# Fitting a minibinder to an Hsp20/alpha crystallin protein

A lone tryptophan sits on a helix at the binding site of this target, an Hsp20/alpha crystallin family protein from Bacillaceae. The site spans both helices and strands, and the 78-residue minibinder meets it with two short strands and three helices of its own.

Target sequence: MSFENLEKIFQFHENPTNEKLWNNLFQDASQQAFFSNRNSIKSNNQFPPCDFYVKDGHYFIEVELPGIMSENIGIKCEGNELHIAGQYKTLHEEYAYYLKERQNRSFHKVITLPTTFIKEDISCELKYGILSVKIPQP

Starting binder: SGPLRLFPVGGVIFSEAFYRRVYREFLLKEIKSAEELREVARLARKYRPEVPPEYRELYALLEEVALEVAEEVERRAQ

Structure prediction before any mutation:
């Protein structure tokens, strides 16, 4: 019985592995962005559209992401910065397209909160094409 | 649609759906026999109480996915 594959799985759970998963979240989009432009990440201040407000002792961040799959989203906390990133995988090589306008792209939004926050207190809801991130105020 | 189950582990927060996809892709790529996949599931269960608390739900998820993939591999072989 081989245990080499189990070692790879245990390495998967280490912190550097999660950073690799975060970075890989954009890998296909980076290849697609080669022809569309070099700034798919840098020019995303308009995309995706985002509202940030406070209500009932909570911060709310609402991100307009029609058709996004939750399996393609990641959230990262760096001090008082909330990073929301992901990708649309809309290109299927097996399809014969007559029109292809839904972009196969990544996105990365950074929201600066007034305070630091605890990642374990974050909750999310994906509903009607809106990702809602809820964070209790300290 | 609706509330997402999140795993705030390792500095980056991913959903359950994200981890299920990643585990499935990894297991199908790296492990070809249903017996080895069931051994992964057994080891994930065995080591779950040994890991830091924040990883335990991921080990439970790994056990579940490994058993699902093992069944899929057996069906393909028949």
């Amino acid at each position: 019985m081989s245990f080499e594959n189990l070692e790879k799985i245990f390495q998967f759970h280490e912190n550097p592995t999660n950073e690799k998963l975060w970075n890989n979240l954009f890998q296909d989009a980076s290849q697609q962005a080669f022809f569309s432009n070099r700034n798919s990440i840098k020019s995303n201040n308009q995309f995706p559209p985002c509202d940030f407000y406070v209500k009932d002792g909570h911060y709310f961040i609402e991100v307009e992401l029609p058709g996004i799959m939750s399996e393609n989203i990641g959230i990262k906390c760096e001090g008082n910065e909330l990073h929301i990133a992901g990708q649309y995988k809309t290109l299927h090589e097996e399809y014969a397209y007559y029109l292809k306008e839904r972009q196969n792209r990544s996105f990365h939004k950074v929201i600066t909160l007034p305070t630091t926050f605890i990642k374990e207190d974050i909750s999310c809801e994906l509903k009607y094409g809106i990702l809602s991130v809820k964070i209790p105020q300290p | 649609s609706g509330p997402l189950r999140l795993f705030p582990v390792g500095g980056v927060i991913f959903s359950e759906a994200f981890y299920r996809r990643v585990y499935r892709e990894f297991l199908l790529k790296e492990i070809k026999s249903a017996e080895e996949l069931r051994e992964v599931a057994r080891l994930a269960r065995k080591y779950r109480p040994e890991v830091p608390p924040e990883y335990r739900e991921l080990y439970a998820l790994l056990e579940e996915v490994a058993l699902e993939v093992a069944e899929e591999v057996e069906r393909r072989a028949q």

Each effect described here reflects how a computer model rates a predicted complex, so neither structures nor outcomes are measured. Every design is built on the running best, initially the starting binder, and compared with it. Substitutions are always in the binder.

## The second strand and nearby helices

Binder Ile13, on the second strand, pairs its backbone with target Ile75 and touches Ile75 and Lys119, while binder Phe18, on the first helix, rests against target Leu21 and Glu71. What does I13L+F18Q do?

The design underperforms badly in silico and is dropped. The model cannot place the binder reliably. Losing a strand-favoring branched residue or a hydrophobic ring could be responsible, but the pair cannot be separated.

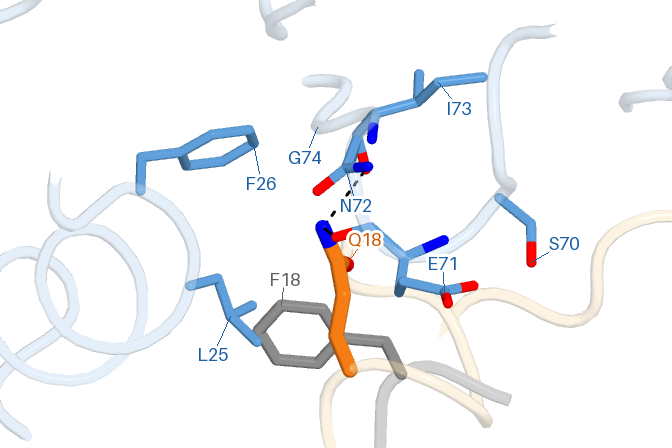
F18Q near target Leu25, Glu71 and Ile73, with the old side chain gray, the new one orange and target residues blue. Each close-up shows one of several predicted models, with close polar atoms joined by dashes; a bond that most other predictions lack is treated as absent in the text.

Binder Ser15 hydrogen-bonds to the backbone of target Ser70 from the second strand, and binder Glu39 touches target Met1 from the second helix. How does S15G+E39A fare?

Predicted binding is about the same, and the running best stays. Gly15 has no lasting contact, while Ala39 still reaches Met1. Neither the hydroxyl nor the acid appears essential.

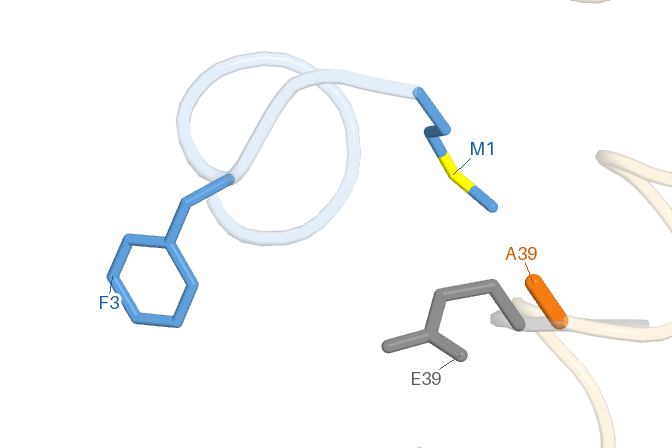
E39A beside target Met1 and Phe3.

## The loops and short strands

Binder Leu4, in the N-terminal loop, lies against target Ser70, Cys124 and Leu126 and pairs its backbone with Cys124. Binder Gly11, between the strands, only grazes target Lys76, Cys77 and Lys119. What follows from L4W+G11L?

The modelled interaction hardly changes, so neither is kept. Trp4 additionally reaches target Ile73 and Leu131, and Leu11 forms a backbone bond with target Cys77. However, binder Gly2 loses its backbone bond to target Leu126, so gains and losses may cancel.

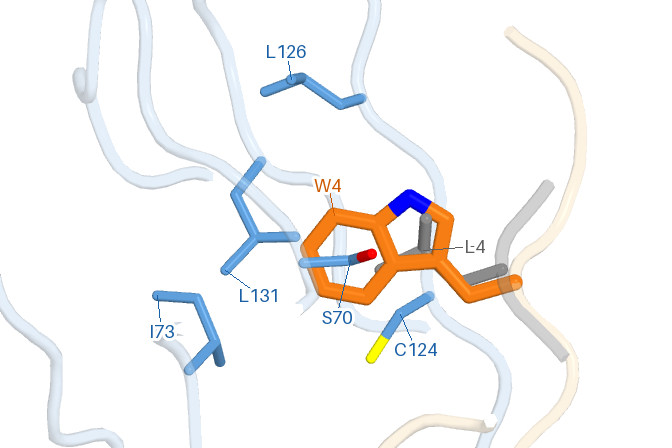
L4W among target Ser70, Ile73, Cys124, Leu126 and Leu131.

Binder Gly10, also between the strands, brushes target Asn15, Asn18 and Lys119. What is the effect of G10Y?

It is predicted to diminish binding and is discarded. Tyr10 touches target His13, Glu14, Asn15 and Asn18 and hydrogen-bonds to the His13 backbone, while its own backbone bonds to Lys119. These gains do not explain the result; the turn may need glycine's flexibility.

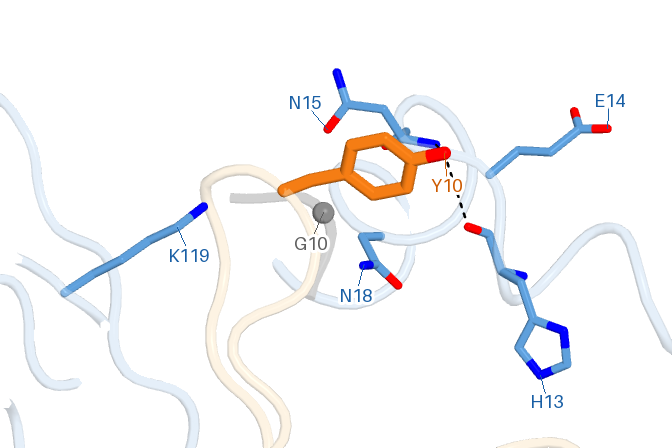
G10Y with target His13, Glu14, Asn15, Asn18 and Lys119.

Binder Pro8, on the first strand, sits against target Lys119 and Glu120, and binder Glu39 touches target Met1. How does P8E+E39D compare?

The modelled interaction gets weaker, and the pair is set aside. Glu8 only skims Lys119, Asp39 has no stable partner, and binder Leu6 loses target Ile122. Proline's compact ring may help seat the strand, though Asp39 could share the blame.

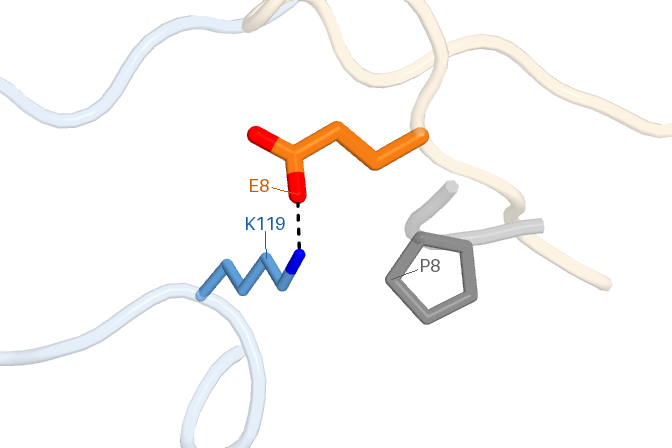
P8E near target Lys119, with the old binder laid onto the new pose.

Binder Val12, on the second strand, contacts target Trp22 and Lys76, while binder Glu30, on the first helix, is just within reach of target Asn5 and Lys8. What comes of V12A+E30N?

The design performs about equally in silico and is not adopted. Ala12 merely grazes target Ile75, and Asn30 grazes target Met1. Valine's contacts seem to contribute little.

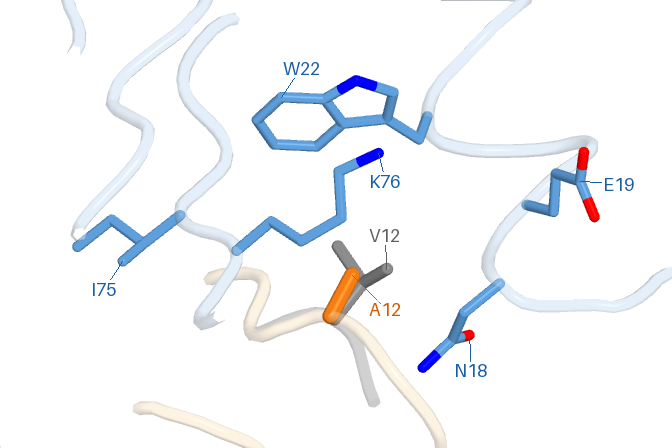
V12A near target Trp22, Ile75 and Lys76.

Binder Leu4 occupies the patch formed by target Ser70, Cys124 and Leu126. What does L4F do on its own?

It outperforms leucine in silico and becomes the running best. Phe4 retains those contacts and the Cys124 backbone bond, adding target Glu125 and Leu131, while binder Pro3 settles against Glu125. The flat ring probably fills this largely hydrophobic pocket more fully.

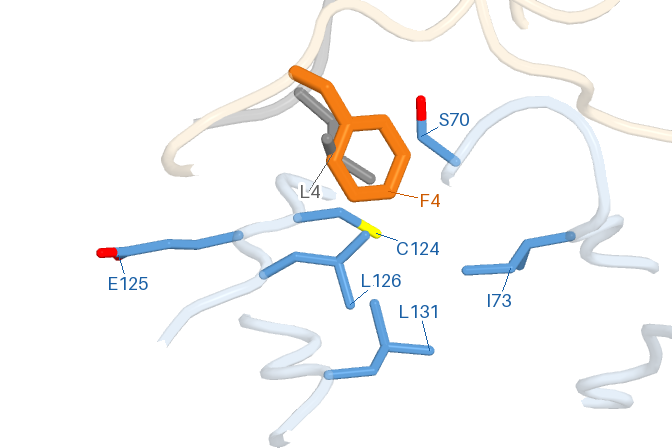
L4F among target Ser70, Cys124, Glu125, Leu126 and Leu131.

## The first helix and the target's strand edges

In the running best, binder Arg21 forms a salt bridge from the first helix to target Glu71. How does R21I fare?

Predicted binding drops sharply, so arginine stays. Ile21 touches target Leu25 instead, and the binder's Gly2, Pro3 and Pro8 all lose contacts. A hydrophobic side chain cannot pair with the glutamate, and that pairing may help position the whole binder.

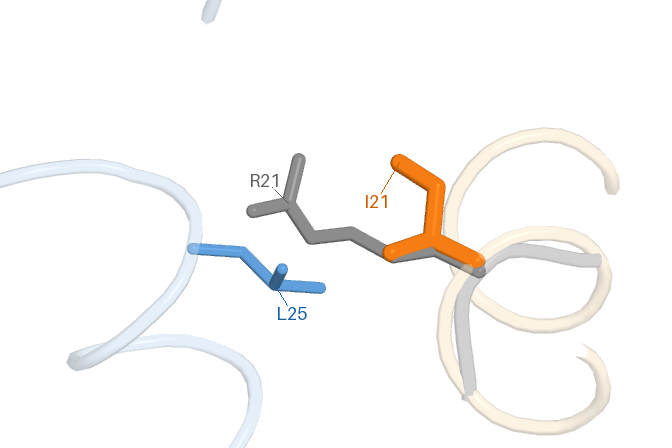
R21I beside target Leu25, with the old binder laid onto the new pose.

Binder Pro3 lies against target Glu125, whereas binder Glu39 now has no consistent partner. What is the result of P3T+E39D?

This design underperforms in silico and is left behind. Thr3 makes only glancing contact with target Cys124 and Glu125, and Asp39 finds no partner either. Proline may steady the loop, but aspartate is also less suited to a helix, and both designs containing it decline.

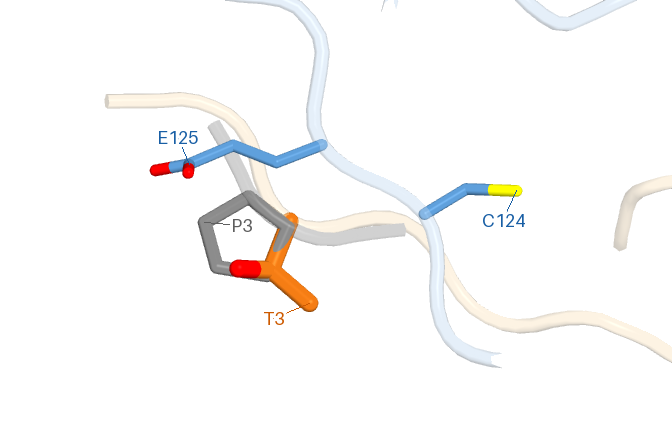
P3T near target Cys124 and Glu125.

Binder Phe4 nestles among target Ser70, Cys124, Glu125, Leu126 and Leu131. What happens when F4Y adds a hydroxyl?

The modelled interaction gets much weaker, and Phe4 remains. No dependable binding arrangement emerges. Since a design with the larger tryptophan holds its ground, bulk alone is an unlikely cause; the hydroxyl may point into a hydrophobic spot with no hydrogen-bond partner.

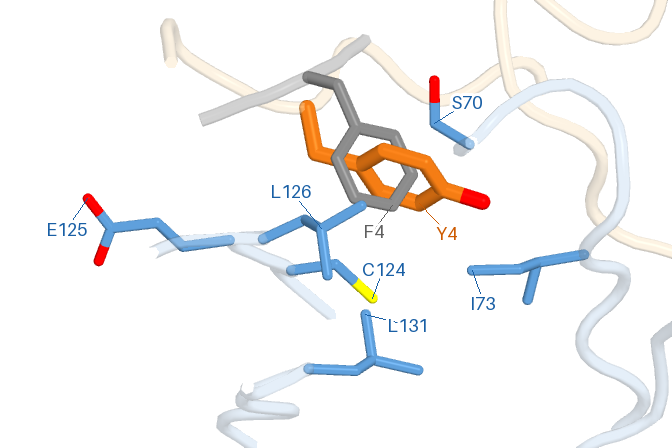
F4Y with target Ile73, Cys124, Leu126 and Leu131.

Binder Val12 touches target Trp22 and Lys76. How does V12Y compare?

It is predicted to boost binding and joins Phe4 in the running best. Tyr12 keeps both contacts and extends to target Asn18 and Glu19, while binder Gly11 gains a backbone bond to target Cys77. A large ring with a polar tip probably suits this mixed surface, reaching farther than valine or alanine.

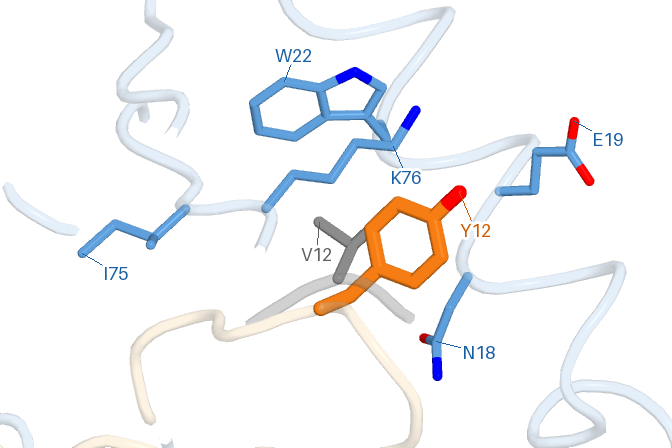
V12Y among target Asn18, Glu19, Trp22 and Lys76.

Binder Leu6, on the first strand, rests along target Ile122, Ser123 and Cys124. What does L6Y do?

The design underperforms by a wide margin in silico and is rejected. Tyr6 retains only Cys124, binder Gly2 loses its bond to target Leu126, and binder Phe4 loses target Leu131. The ring seems too large for this spot and may pry the neighboring loop away.

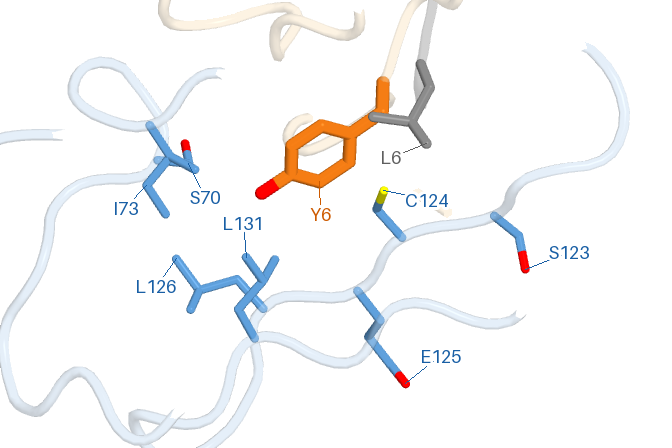
L6Y near target Ser123, Cys124, Leu126 and Leu131.

Binder Phe18 leans on target Leu21 and Glu71. What is the effect of F18I alone?

It is predicted to diminish binding greatly, and phenylalanine is retained. Ile18 keeps both contacts and adds target Leu25, but binder Arg21 loses its contact and hydrogen bond with Glu71. Together with the earlier Gln18 design, this suggests that the ring's shape matters beyond hydrophobicity, perhaps by positioning the helix.

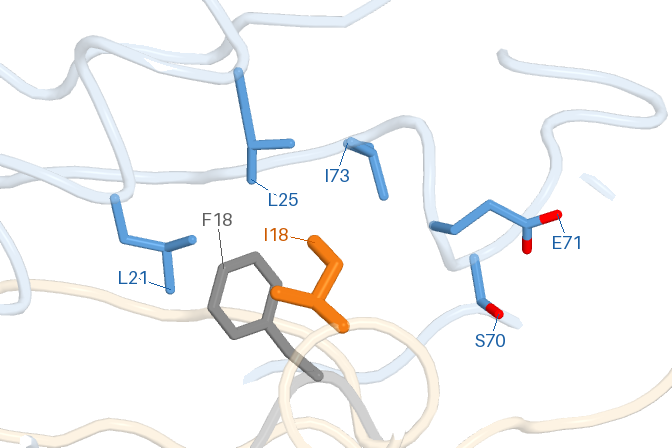
F18I beside target Leu21, Leu25 and Glu71.

## The helical face

Binder Tyr59, on the third helix, contacts target Phe10 and His13. How does Y59L fare?

Little changes in silico, so the running best stands. Leu59 touches the same residues, suggesting that an aliphatic side chain is enough here.

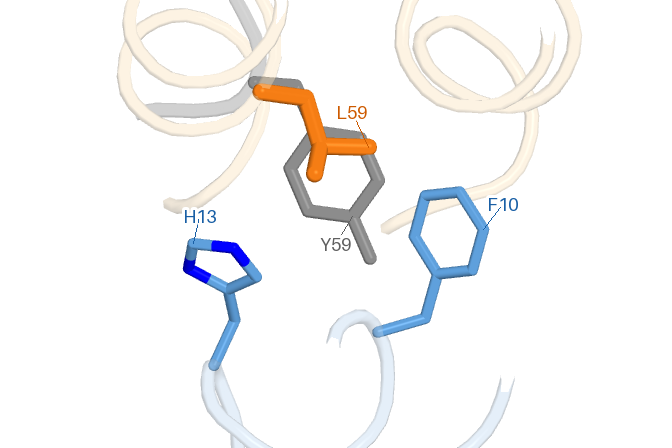
Y59L beside target Phe10 and His13.

Binder Gly11 pairs its backbone with target Cys77, and binder Val22, on the first helix, touches target Phe12 and Leu21. What follows from G11N+V22R?

The modelled interaction gets stronger, and both enter the running best. Asn11 keeps the Cys77 bond, and Arg22 hydrogen-bonds to the backbone of target Asn24. The pose also shifts, with binder Tyr12 trading target Asn18, Glu19 and Trp22 for Gln31, Gln32 and Phe35. Asparagine suits turns and arginine can reach exposed carbonyls, but neither can be credited individually.

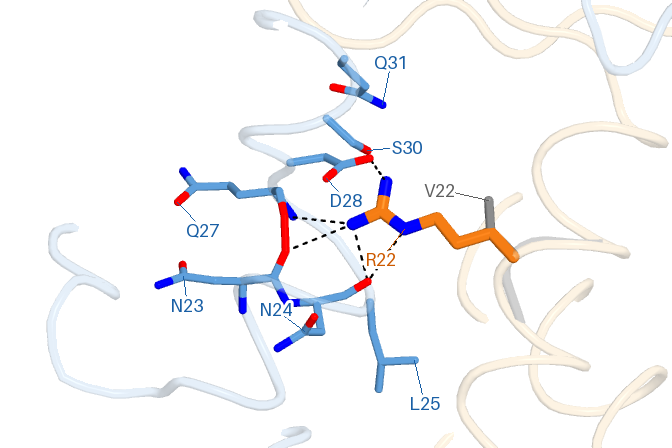
V22R near target Asn23, Asn24 and Leu25, with the old binder laid onto the new pose.

Binder Tyr23, on the first helix, now touches target Leu25 and hydrogen-bonds to its backbone. What does Y23F do?

Predicted binding holds level, and tyrosine stays. Phe23 rests against target Phe26 instead, and binder Arg21 gains a hydrogen bond to target Asn72. The hydroxyl appears dispensable.

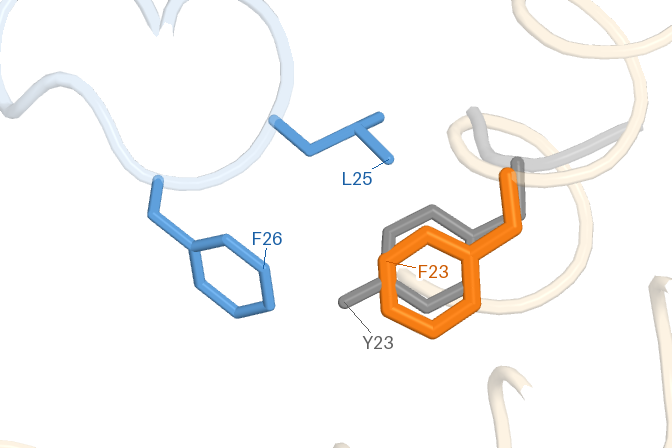
Y23F beside target Leu25 and Phe26.

## The N-terminal loop and the first helix

Binder Phe4 still contacts target Ser70, Cys124, Glu125, Leu126 and Leu131. How does reverting it with F4L compare?

The two designs perform similarly in silico, and Phe4 is kept. Leu4 gives up Glu125 and Leu131 but preserves the Cys124 backbone bond. Phenylalanine's earlier advantage apparently depends on context and may matter less after the intervening substitutions.

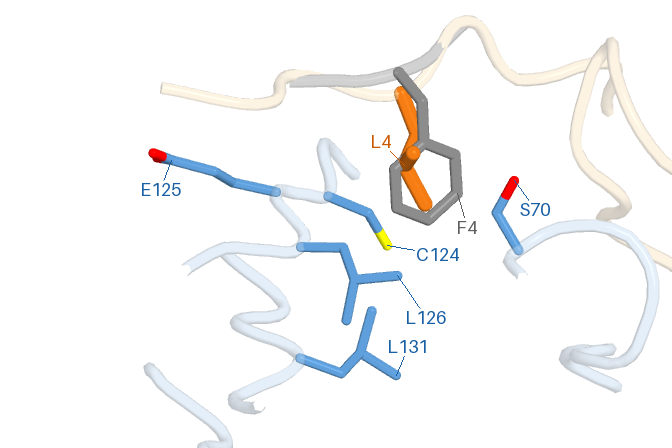
F4L among target Ser70, Cys124, Glu125, Leu126 and Leu131.

Binder Phe26, on the first helix, lies against target Leu21, Asn24 and Leu25. What comes of F26L?

The modelled interaction is essentially unchanged, as is the running best. Leu26 makes no persistent contact, while binder Arg21 gains hydrogen bonds to target Asn72 and the Glu71 backbone. Either the ring contributes little or those gains offset its loss.

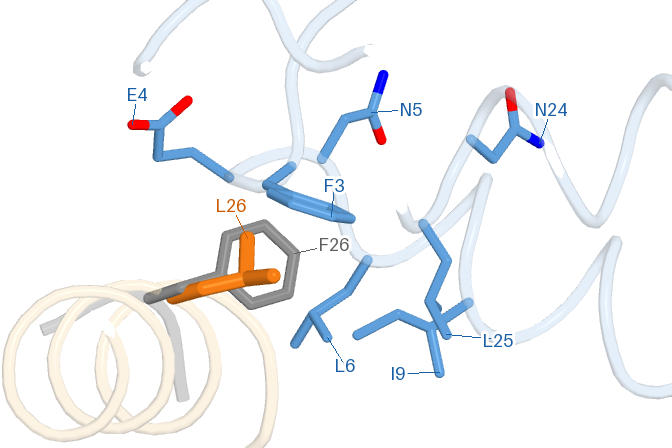
F26L near target Leu6, Ile9, Asn24 and Leu25.

Binder Gly2 pairs its backbone with target Leu126. What is the effect of G2I?

It underperforms glycine in silico and is not taken up. The backbone bond survives and binder Ser1 gains contacts with target Glu125 and Lys127, but binder Tyr12 loses target Gln32 and binder Tyr23 loses its bond to target Leu25. The local contacts offer no explanation; a stiffer loop might disturb the wider fit.

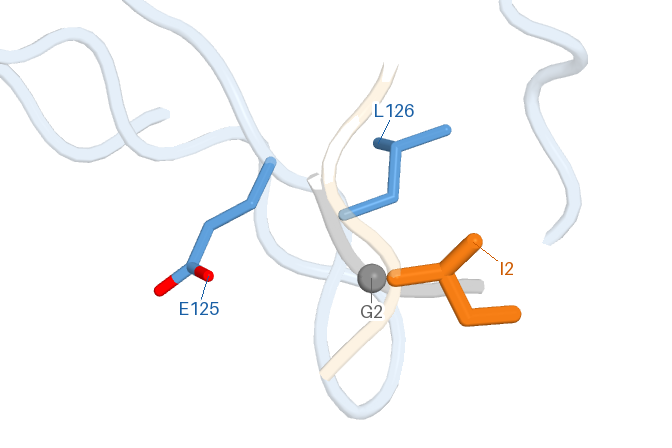
G2I beside target Glu125 and Leu126.

## What this target wants

The best design overall carries L4F+G11N+V12Y+V22R. It far outperforms the starting binder in silico, and its interface is predicted with confidence.

Final binder: SGPFRLFPVGNYIFSEAFYRRRYREFLLKEIKSAEELREVARLARKYRPEVPPEYRELYALLEEVALEVAEEVERRAQ

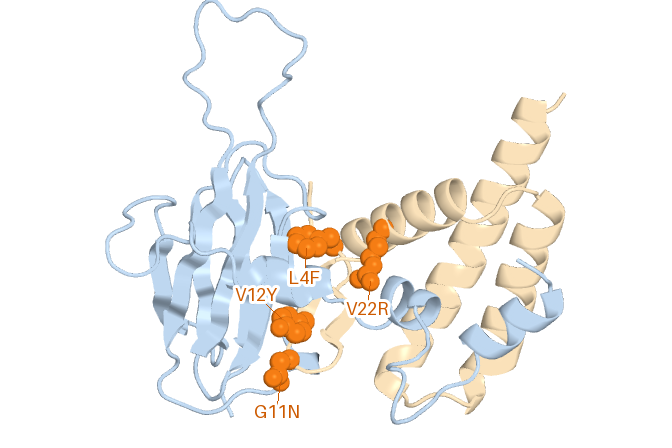
The whole final complex, with the target pale blue, the binder pale orange and side chains that differ from the start as orange spheres.

The predictions favor a binder that pairs with two stretches of target backbone: binder positions 2 and 4 with target Leu126 and Cys124, and binder positions 11 and 13 with target Cys77 and Ile75. Along these stretches, they favor a hydrophobic residue at binder position 4, with phenylalanine at least matching leucine, along with leucine at 6 and tyrosine at 12.

On the binder's first helix, the predictions favor a phenylalanine ring at 18 and a positive charge at 21, both facing target Glu71. Asn11 and Arg22 are supported as a pair. The other binder helices cover a hydrophobic target surface that includes Phe3, Leu6, Phe10 and Phe26. Binder positions 23, 26 and 59 each tolerate the hydrophobic alternative tried.

The predictions argue against tyrosine at binder positions 4 or 6, isoleucine at 18 or 21, and bulky replacements for Gly2 or Gly10. Keeping binder Pro3, Pro8 and Ile13 and avoiding Asp39 is prudent, though those positions are only tested in pairs. Added contacts alone do not ensure stronger predicted binding, especially when they unsettle the backbone pairing or the contacts with target Glu71.